# Designing a minibinder against Tight adherence protein D

The target is Tight adherence protein D from Pasteurellaceae.

Target sequence: MYIRNQIQAGAYNEAYLAATDLIFQSPRSSEAYNLRAISLAQLGKLAAAEKDLNKSRELFIHDTIAINNLAMLSILNNDYRNAANLLLPQYLNGSKDSRLIHNLVFALVKAGDTEYALDIIRKEHLNSSPEDLVNALQKTEKSPKVGR

Starting binder: DRLRRLLRRLRRFFSRRLRRILRRILRWLEERQPAMARMFIDMFEAARTRSTRYHIFIIALNRYRFLTGRDEDDEEFEETTREIEEMIAADDE

Structure prediction before any mutation:
């Protein structure tokens, strides 16, 4: 609870330190690794964040949450192909997790696989006008990648 | 400003409760991830259908949940997602 409040308040260094203390006290806490990873990502330390997310996944019994978080980190790193590769196997195995499917569509559009994204949008009934959704998502290709 | 104008235009598409959630998300992003906030505003402005606006909401919510560490089973956010997916389904019919 306190770590999430620190993250929401923008106190990322404090959240990092608190999550590190929690890991020391409870080294098998997948949640503590997850929260430290998010704090690190907000601090711009994406490689360290990925390491902590992988440890969280190793400890986690709910693989869908871990996969979605790793895919989201790849999206934040502009590695849309990797995000799609992480998500696609669970989708093909029948996952109906909303977060997974929306992240997959986003990643596929940003990776340039718009026909595959359109097929998924149609099959899963995600939009009454699939081309409009793809067009809206594509506009983000011209936004600044990093910076303020 | 741009976000205030957008939220006023979105009154036709989202309930007061959903707009409060969206306002919180986008104001939070403006302070901490301004490029991402601009991306979502651009996406909402580019959308031409109700269903696309509904999807953009879900995408923004998912970003917020990840960035704030609320990615695990949060009943309120799961309920919000289900509500919007029902709105998408109703629009598709």
């Amino acid at each position: 609870m306190y770590i999430r409040n620190q993250i929401q308040a923008g106190a990322y260094n404090e959240a990092y330190l608190a999550a590190t203390d929690l890991i020391f006290q409870s080294p098998r806490s997948s949640e503590a690794y997850n929260l430290r990873a998010i704090s690190l990502a907000q601090l711009g330390k994406l490689a360290a964040a990925e390491k902590d997310l992988n440890k969280s996944r190793e400890l986690f019994i709910h693989d869908t949450i871990a996969i979605n978080n790793l895919a989201m980190l790849s999206i934040l790193n502009n590695d849309y192909r990797n995000a799609a590769n992480l998500l696609l196997p669970q989708y093909l195995n029948g996952s109906k997790d909303s977060r997974l499917i929306h992240n997959l569509v986003f990643a596929l559009v940003k990776a340039g696989d718009t026909e595959y994204a359109l097929d998924i949008i149609r099959k899963e009934h995600l939009n009454s006008s699939p081309e409009d959704l793809v067009n809206a998502l594509q506009k983000t290709e011209k936004s600044p990648k990093v910076g303020r | 400003d741009r976000l205030r104008r957008l939220l006023r235009r979105l009154r036709r598409f989202f309930s007061r409760r959903l707009r409060r959630i969206l306002r919180r998300i986008l104001r939070w992003l403006e302070e901490r991830q301004p490029a991402m906030a601009r991306m979502f505003i651009d996406m909402f402005e580019a959308a031409r259908t109700r269903s696309t606006r509904y999807h953009i909401f879900i995408i923004a919510l998912n970003r917020y949940r990840f960035l704030t560490g609320r990615d695990e089973d949060d009943e309120e956010f799961e309920e919000t997602t289900r509500e919007i997916e029902e709105m998408i389904a109703a629009d598709d019919e």

All structures and binding effects described here come from computation, not from measurement.

## Binder helices 2 and 4 near target Gln8 and Gln42

Do R32E and T68S together make this a weaker binder? Binder Arg32, in helix 2, hydrogen-bonds to the backbone of target Gln8 and Ala9, while Thr68, in helix 4, only grazes target Arg4 and Ile7. No, predicted binding is about unchanged, so the starting sequence remains the working design. Glu32 hydrogen-bonds to target Tyr12 and rests against it, perhaps offsetting the lost bonds, and Ser68 stays peripheral.

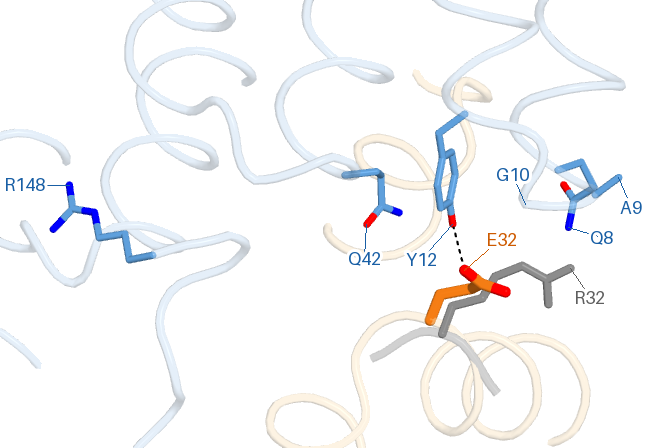
R32E near target Gln8, Ala9 and Tyr12, with the old side chain gray, the new one orange and target residues blue. In every panel, a dashed line is a polar contact in that particular model; a bond that most other predictions lack is treated as absent in the text.

Does L67V leave affinity intact? Binder Leu67, in helix 4, lies against target Gln42 and hydrogen-bonds to it through its own backbone. No, predicted affinity drops sharply. Val67 still touches Gln42, but the hydrogen bond disappears, as does the contact between binder Arg63 and target Phe106. Valine is shorter and less comfortable in a helix, so it may shift this stretch of the binder.

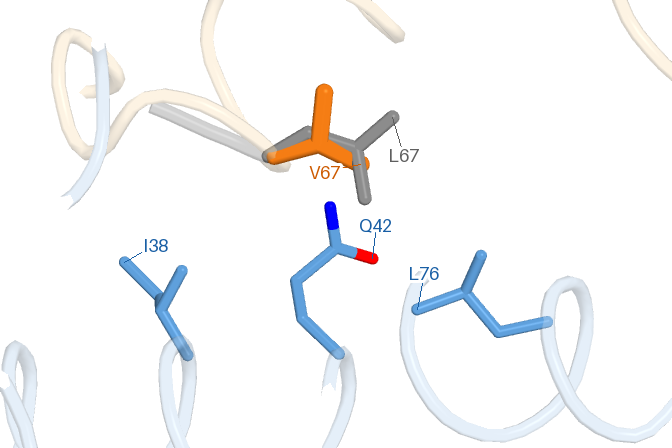
L67V beside target Ile38, Gln42 and Leu76.

## Helix 4 along target Met72, His102 and Asp132

Is the variant with R63H and F66L an improvement over the working design? Binder Arg63 meets target Met72 and Phe106, while binder Phe66 nestles among target Asn69, Met72, Leu73 and Leu76. No, it is predicted to be a large step backward. His63 keeps the same partners, but Leu66 loses Leu73 and Leu76. Thinner hydrophobic packing may contribute, though this trial cannot separate the swaps.

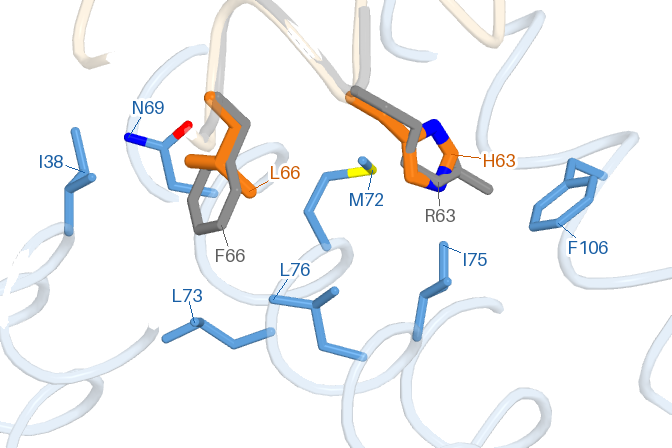
F66L and R63H among target Asn69, Met72, Leu73, Leu76 and Phe106.

How do I58F and R65F look for binding? Binder Ile58 touches target His102, and binder Arg65 sits near the likewise positive target Arg99. Unremarkable, with modelled binding about the same. Phe58 also reaches target Ser98, while Phe65 finds no lasting partner. Any relief from charge repulsion may be cancelled by losses elsewhere, including the hydrogen bond from the backbone of binder Asp71 to Arg99.

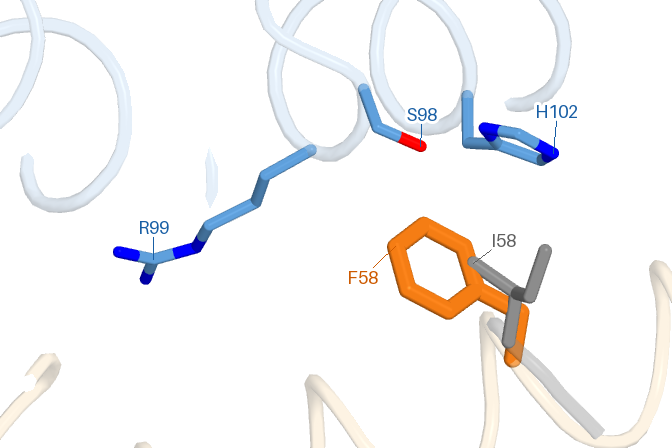
I58F beside target Ser98, Arg99 and His102.

Do S51N and H55Y weaken the binder? Its Ser51 touches target Asn127, and its His55 sits among target His102, Leu126 and Leu133, hydrogen-bonding to the Leu126 backbone. Yes, binding is predicted to be weaker. Asn51 stays against Asn127. Tyr55 leaves Leu126, reaches target Val105 and Leu137, and bonds to the backbone of target His102 and Phe106. Burying its hydroxyl may be costly, but the contacts do not clearly explain the loss.

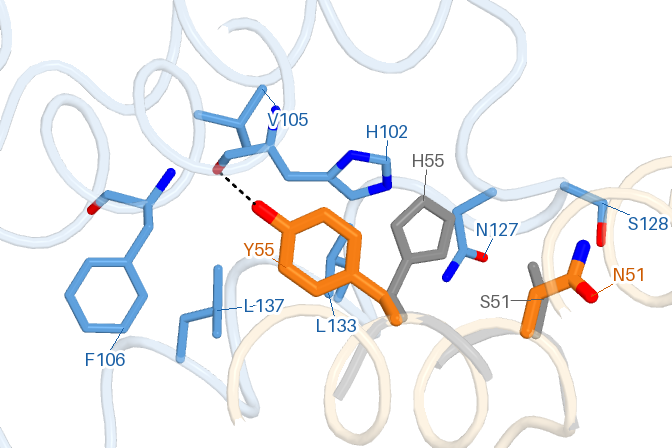
H55Y and S51N with target His102, Val105, Phe106, Asn127 and Leu133.

Does affinity survive T52A with T81V? Binder Thr52, early in helix 4, hydrogen-bonds to target Asn127, Asp132 and the Leu133 backbone, whereas Thr81, in helix 5, merely brushes target Ser98. No, computed affinity falls steeply. Ala52 still touches Leu133 but makes none of those bonds, and Val81 remains marginal. Losing the hydroxyl at position 52 is therefore the likelier cause.

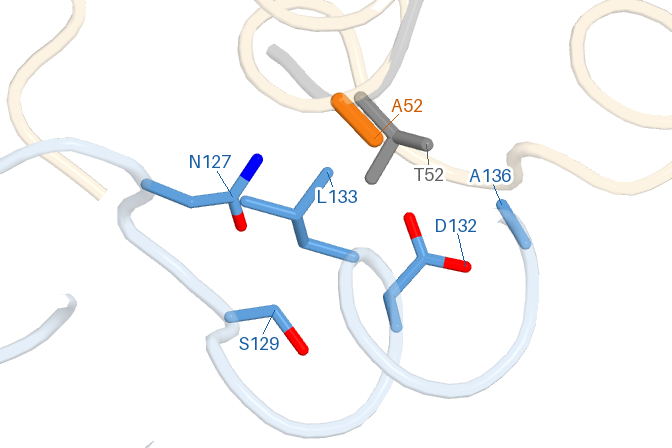
T52A beside target Asn127, Asp132 and Leu133.

Is T52D, which puts an acid in place of that same hydrogen-bonding threonine, an improvement over the working design? No, the prediction is a major setback. The complex cannot be placed reliably, so the new contacts are unknown. Plausibly, aspartate repels target Asp132, and its charged side chain cannot donate a hydrogen bond as threonine's does.

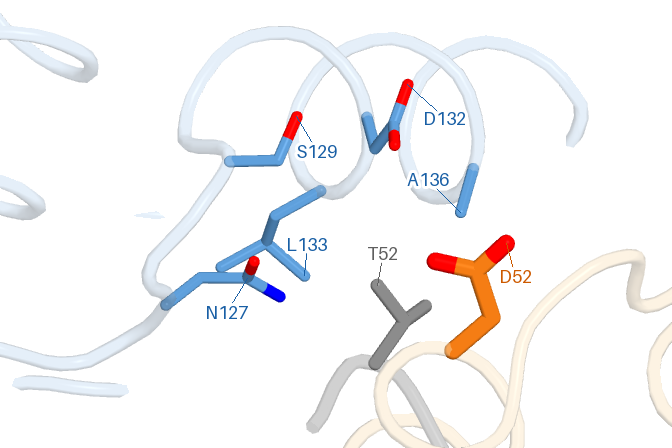
T52D with target Asn127, Ser129, Asp132 and Leu133.

How does H55R look for binding? It replaces the binder histidine lodged among target His102, Leu126 and Leu133. Promising: predicted binding improves, and H55R enters the working design. Arg55 retains those neighbors and the bond to the Leu126 backbone, and adds a hydrogen bond to His102. Its long, flexible chain probably lets it lie along the leucines while its tip finds polar partners.

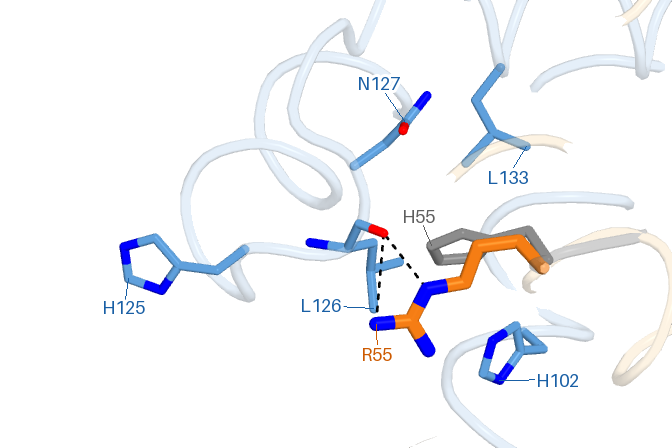
H55R among target His102, Leu126 and Leu133.

## Helices 3 and 4 around target Phe106

Does M39E make the working design a weaker binder? Binder Met39, in helix 3, now rests on target Phe106 and Thr140. No, expected binding is essentially unchanged, and the swap is set aside. Glu39 keeps Thr140, leaves Phe106 and forms a salt bridge with target Lys110. The charge pair may simply repay the lost hydrophobic contact.

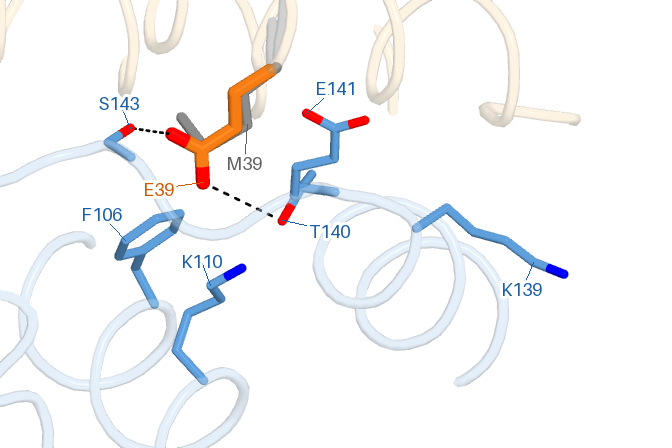
M39E near target Phe106, Lys110 and Thr140.

Do R55F and R63M leave affinity intact? Binder Arg55 hydrogen-bonds to target His102 and the Leu126 backbone, and binder Arg63 leans on target Phe106. In fact, predicted affinity increases, and both swaps are carried forward. Phe55 gives up the hydrogen bonds but fits among target His102, Val105, Leu126, Leu133 and Leu137, while Met63 settles on target Met72 and Ile75. Both put nonpolar side chains on largely nonpolar surfaces, so either or both could account for the gain.

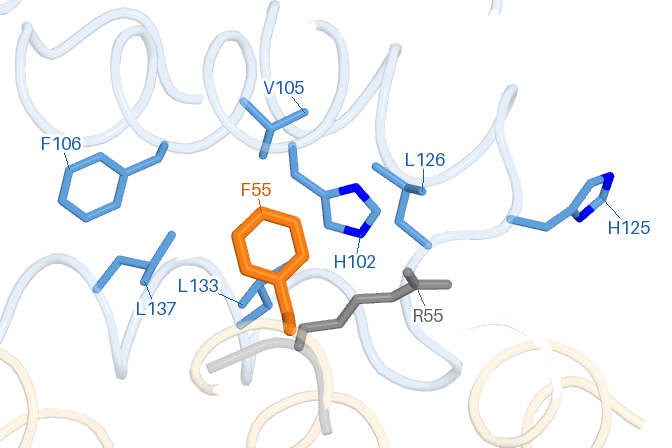
R55F among target His102, Val105, Leu126, Leu133 and Leu137.

Is the variant with I58W, Y64T and F66H an improvement? Binder Ile58 touches target His102, binder Tyr64 hydrogen-bonds to target Gln8, and binder Phe66 now meets target Ile38, Asn69, Met72 and Leu73. No, modelled binding is far worse. Trp58 spreads onto target Ser98 and Arg99, but Thr64 has no steady partner and His66 hardly reaches the target. Lost packing at 66 and the missing Gln8 bond are both plausible causes.

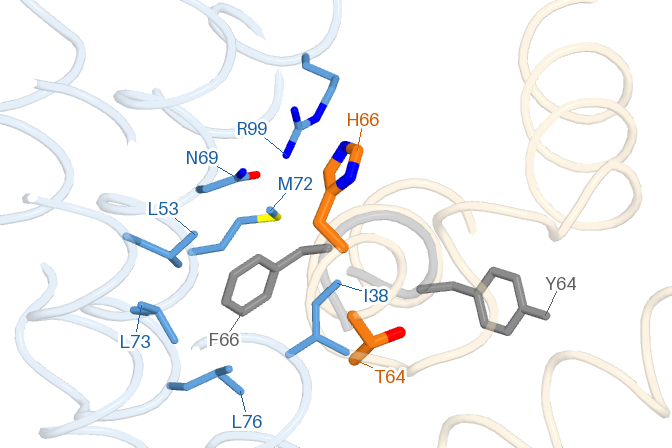
F66H and Y64T with target Ile38, Asn69, Met72 and Leu73.

How does F55E look for binding? The binder's Phe55 ring lies between target His102 and the nonpolar Val105, Leu126, Leu133 and Leu137. Poor: predicted binding deteriorates. Glu55 hydrogen-bonds to His102 and still touches Leu126 and Leu133, but loses Val105 and Leu137. The bond probably cannot pay for reduced packing and for drawing a carboxylate out of water. Arginine, though also charged, has a longer nonpolar stem to offer this pocket.

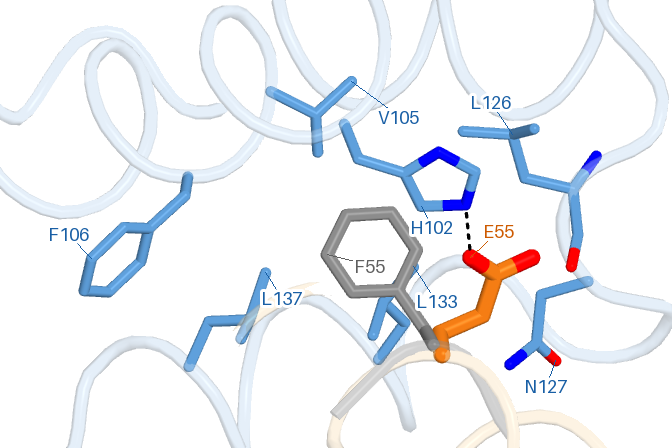
F55E among target His102, Val105, Leu126, Leu133 and Leu137.

## The ends of helix 4, by target Arg99 and Asn127

Does R65I weaken binding? Binder Arg65 still holds its positive charge near target Arg99. No, computed binding is about level, and the working design stands. Ile65 only skims Arg99, which gains a salt bridge with binder Glu72. Meanwhile binder Asp71 loses its hydrogen bonds to target Asn34, Asn69 and Arg99, so the gains and losses may balance.

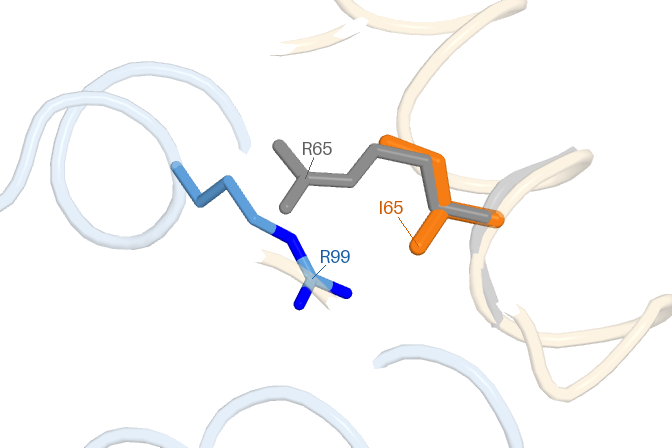
R65I beside target Arg99.

Do S51H and R65K preserve affinity? Binder Ser51 now hydrogen-bonds to target Asn127 and Ser128, and binder Arg65 neighbors target Arg99. Yes, predicted affinity is intact, but without a gain neither swap is kept. His51 still touches Asn127 and bonds to the Ser128 backbone, suggesting that the lost bonds to their side chains matter little. Lys65 leaves the like charges side by side.

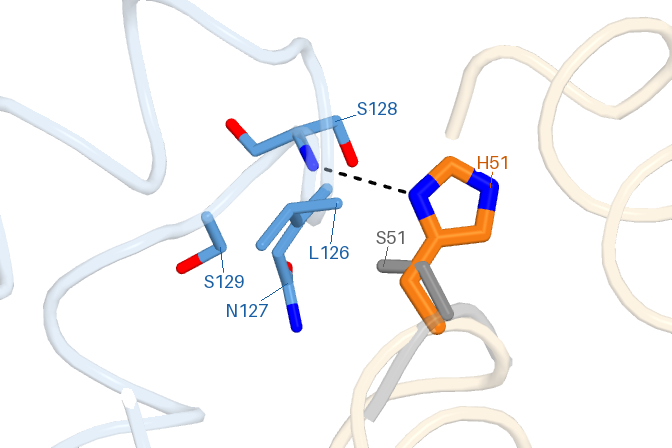
S51H along target Leu126, Asn127, Ser128 and Ser129.

Does F66E improve on the working design? It removes the binder ring that sits against target Ile38, Asn69, Met72 and Leu73. No, it is a predicted step backward. Glu66 holds on to only Asn69 and Met72, and binder Met63 loses target Ile75. Because this swap is made alone, it gives the most direct indication that the patch prefers a nonpolar side chain to an acid.

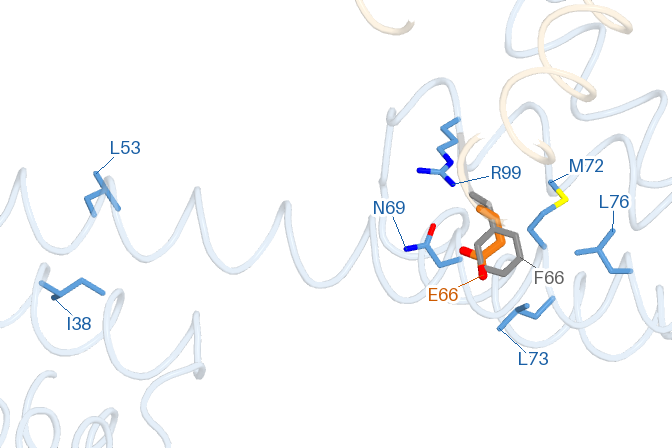
F66E among target Ile38, Asn69, Met72 and Leu73.

How do S51N, R65M and F66L look together? They replace the binder serine bonded to target Asn127 and Ser128, the arginine near target Arg99, and the ring on the target's Met72 patch. Unremarkable: modelled binding hardly moves, and none is adopted. Asn51 touches Asn127 without hydrogen bonds, Met65 has no stable contact, and Leu66 keeps target Asn69, Met72 and Leu73. Leucine can apparently serve here, so its earlier poor result may reflect R63H or the different surrounding sequence.

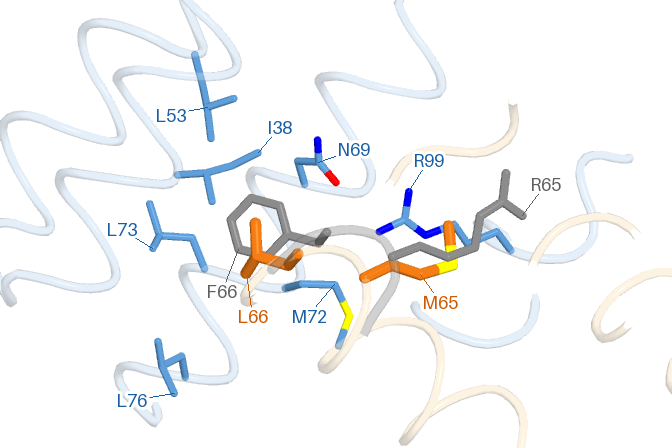
F66L and R65M with target Asn69, Met72, Leu73 and Arg99.

Does S51A make a weaker binder? It strips the hydroxyl from the serine that hydrogen-bonds to target Asn127 and Ser128. No, binding is predicted to stay about the same, and the working design is unchanged. Ala51 simply rests on Asn127. The bonds at binder position 51 seem dispensable, perhaps because water readily replaces them.

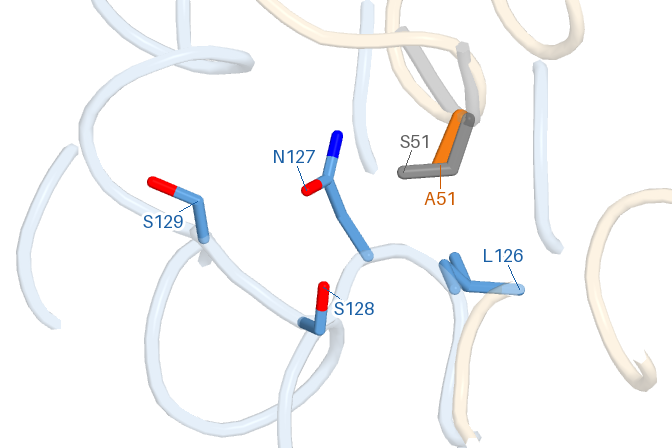
S51A beside target Asn127 and Ser128.

Do M39E, S51Q and F66M leave affinity intact? Binder Met39 touches target Phe106 and Thr140, binder Ser51 bonds to target Asn127 and Ser128, and binder Phe66 contacts target Ile38, Asn69, Met72 and Leu73. Predicted affinity actually rises, and all three swaps join the working design. Glu39 lies against target Lys139, Gln51 touches Asn127 and bonds to Ser128, and Met66 keeps Asn69, Met72 and Leu73. Elsewhere, binder Phe55 gains target Phe106, and binder Asp92 bonds to Ser128. Flexible methionine may let the helix settle better, but no swap can be credited individually, and M39E alone made little difference earlier.

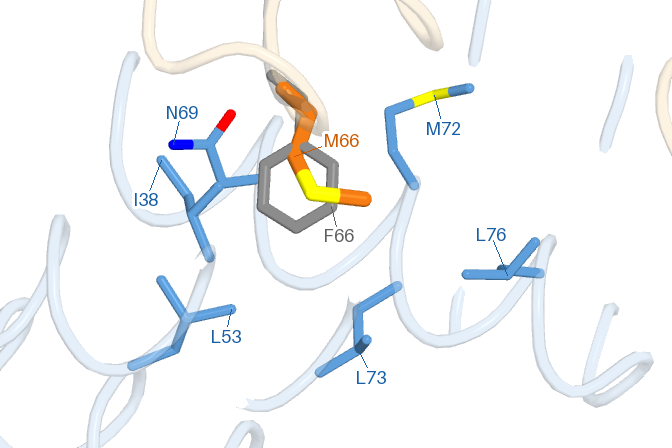
F66M among target Ile38, Asn69, Met72 and Leu73.

## The interface as a whole

The best design overall carries M39E, S51Q, H55F, R63M and F66M relative to the start. It is predicted to bind far better than the starting binder, with a confidently modelled interface.

Final binder: DRLRRLLRRLRRFFSRRLRRILRRILRWLEERQPAMAREFIDMFEAARTRQTRYFIFIIALNMYRMLTGRDEDDEEFEETTREIEEMIAADDE

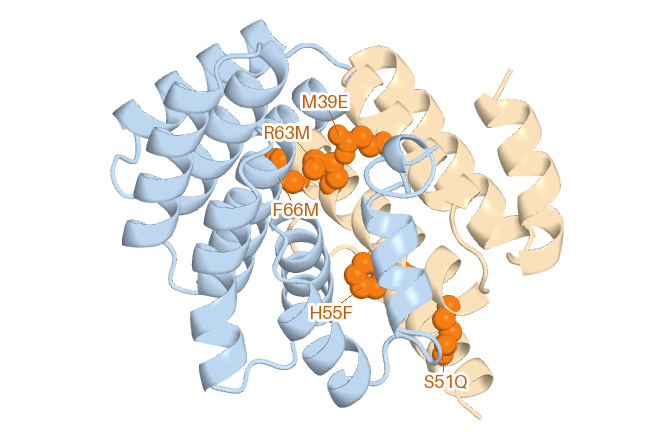
The final complex, with the target pale blue, the binder pale orange and side chains that differ from the start as orange spheres.

The predictions favor a binder whose helix 4 combines a polar anchor with hydrophobic packing. The anchor is Thr52, hydrogen-bonded to target Asn127 and Asp132. At binder position 55, they favor a large side chain for the pocket formed by target His102, Val105, Leu126, Leu133 and Leu137: arginine beats histidine, and phenylalanine paired with binder Met63 does better still. Met63 and a nonpolar residue at 66 cover the target surface from Met72 to Leu76. Methionine fills position 66 in the best design, with phenylalanine and, in one setting, leucine also workable. Binder Leu67 is strongly preferred to valine.

Binder positions 39, 51 and 65 appear tolerant, and adding a salt bridge at 39 or removing the like charge at 65 brings no predicted gain by itself. The predictions argue against acids at binder positions 52, 55 and 66. Alanine at 52, tyrosine at 55, threonine at 64 and histidine at 63 or 66 are also suspect, though each appears only alongside other swaps.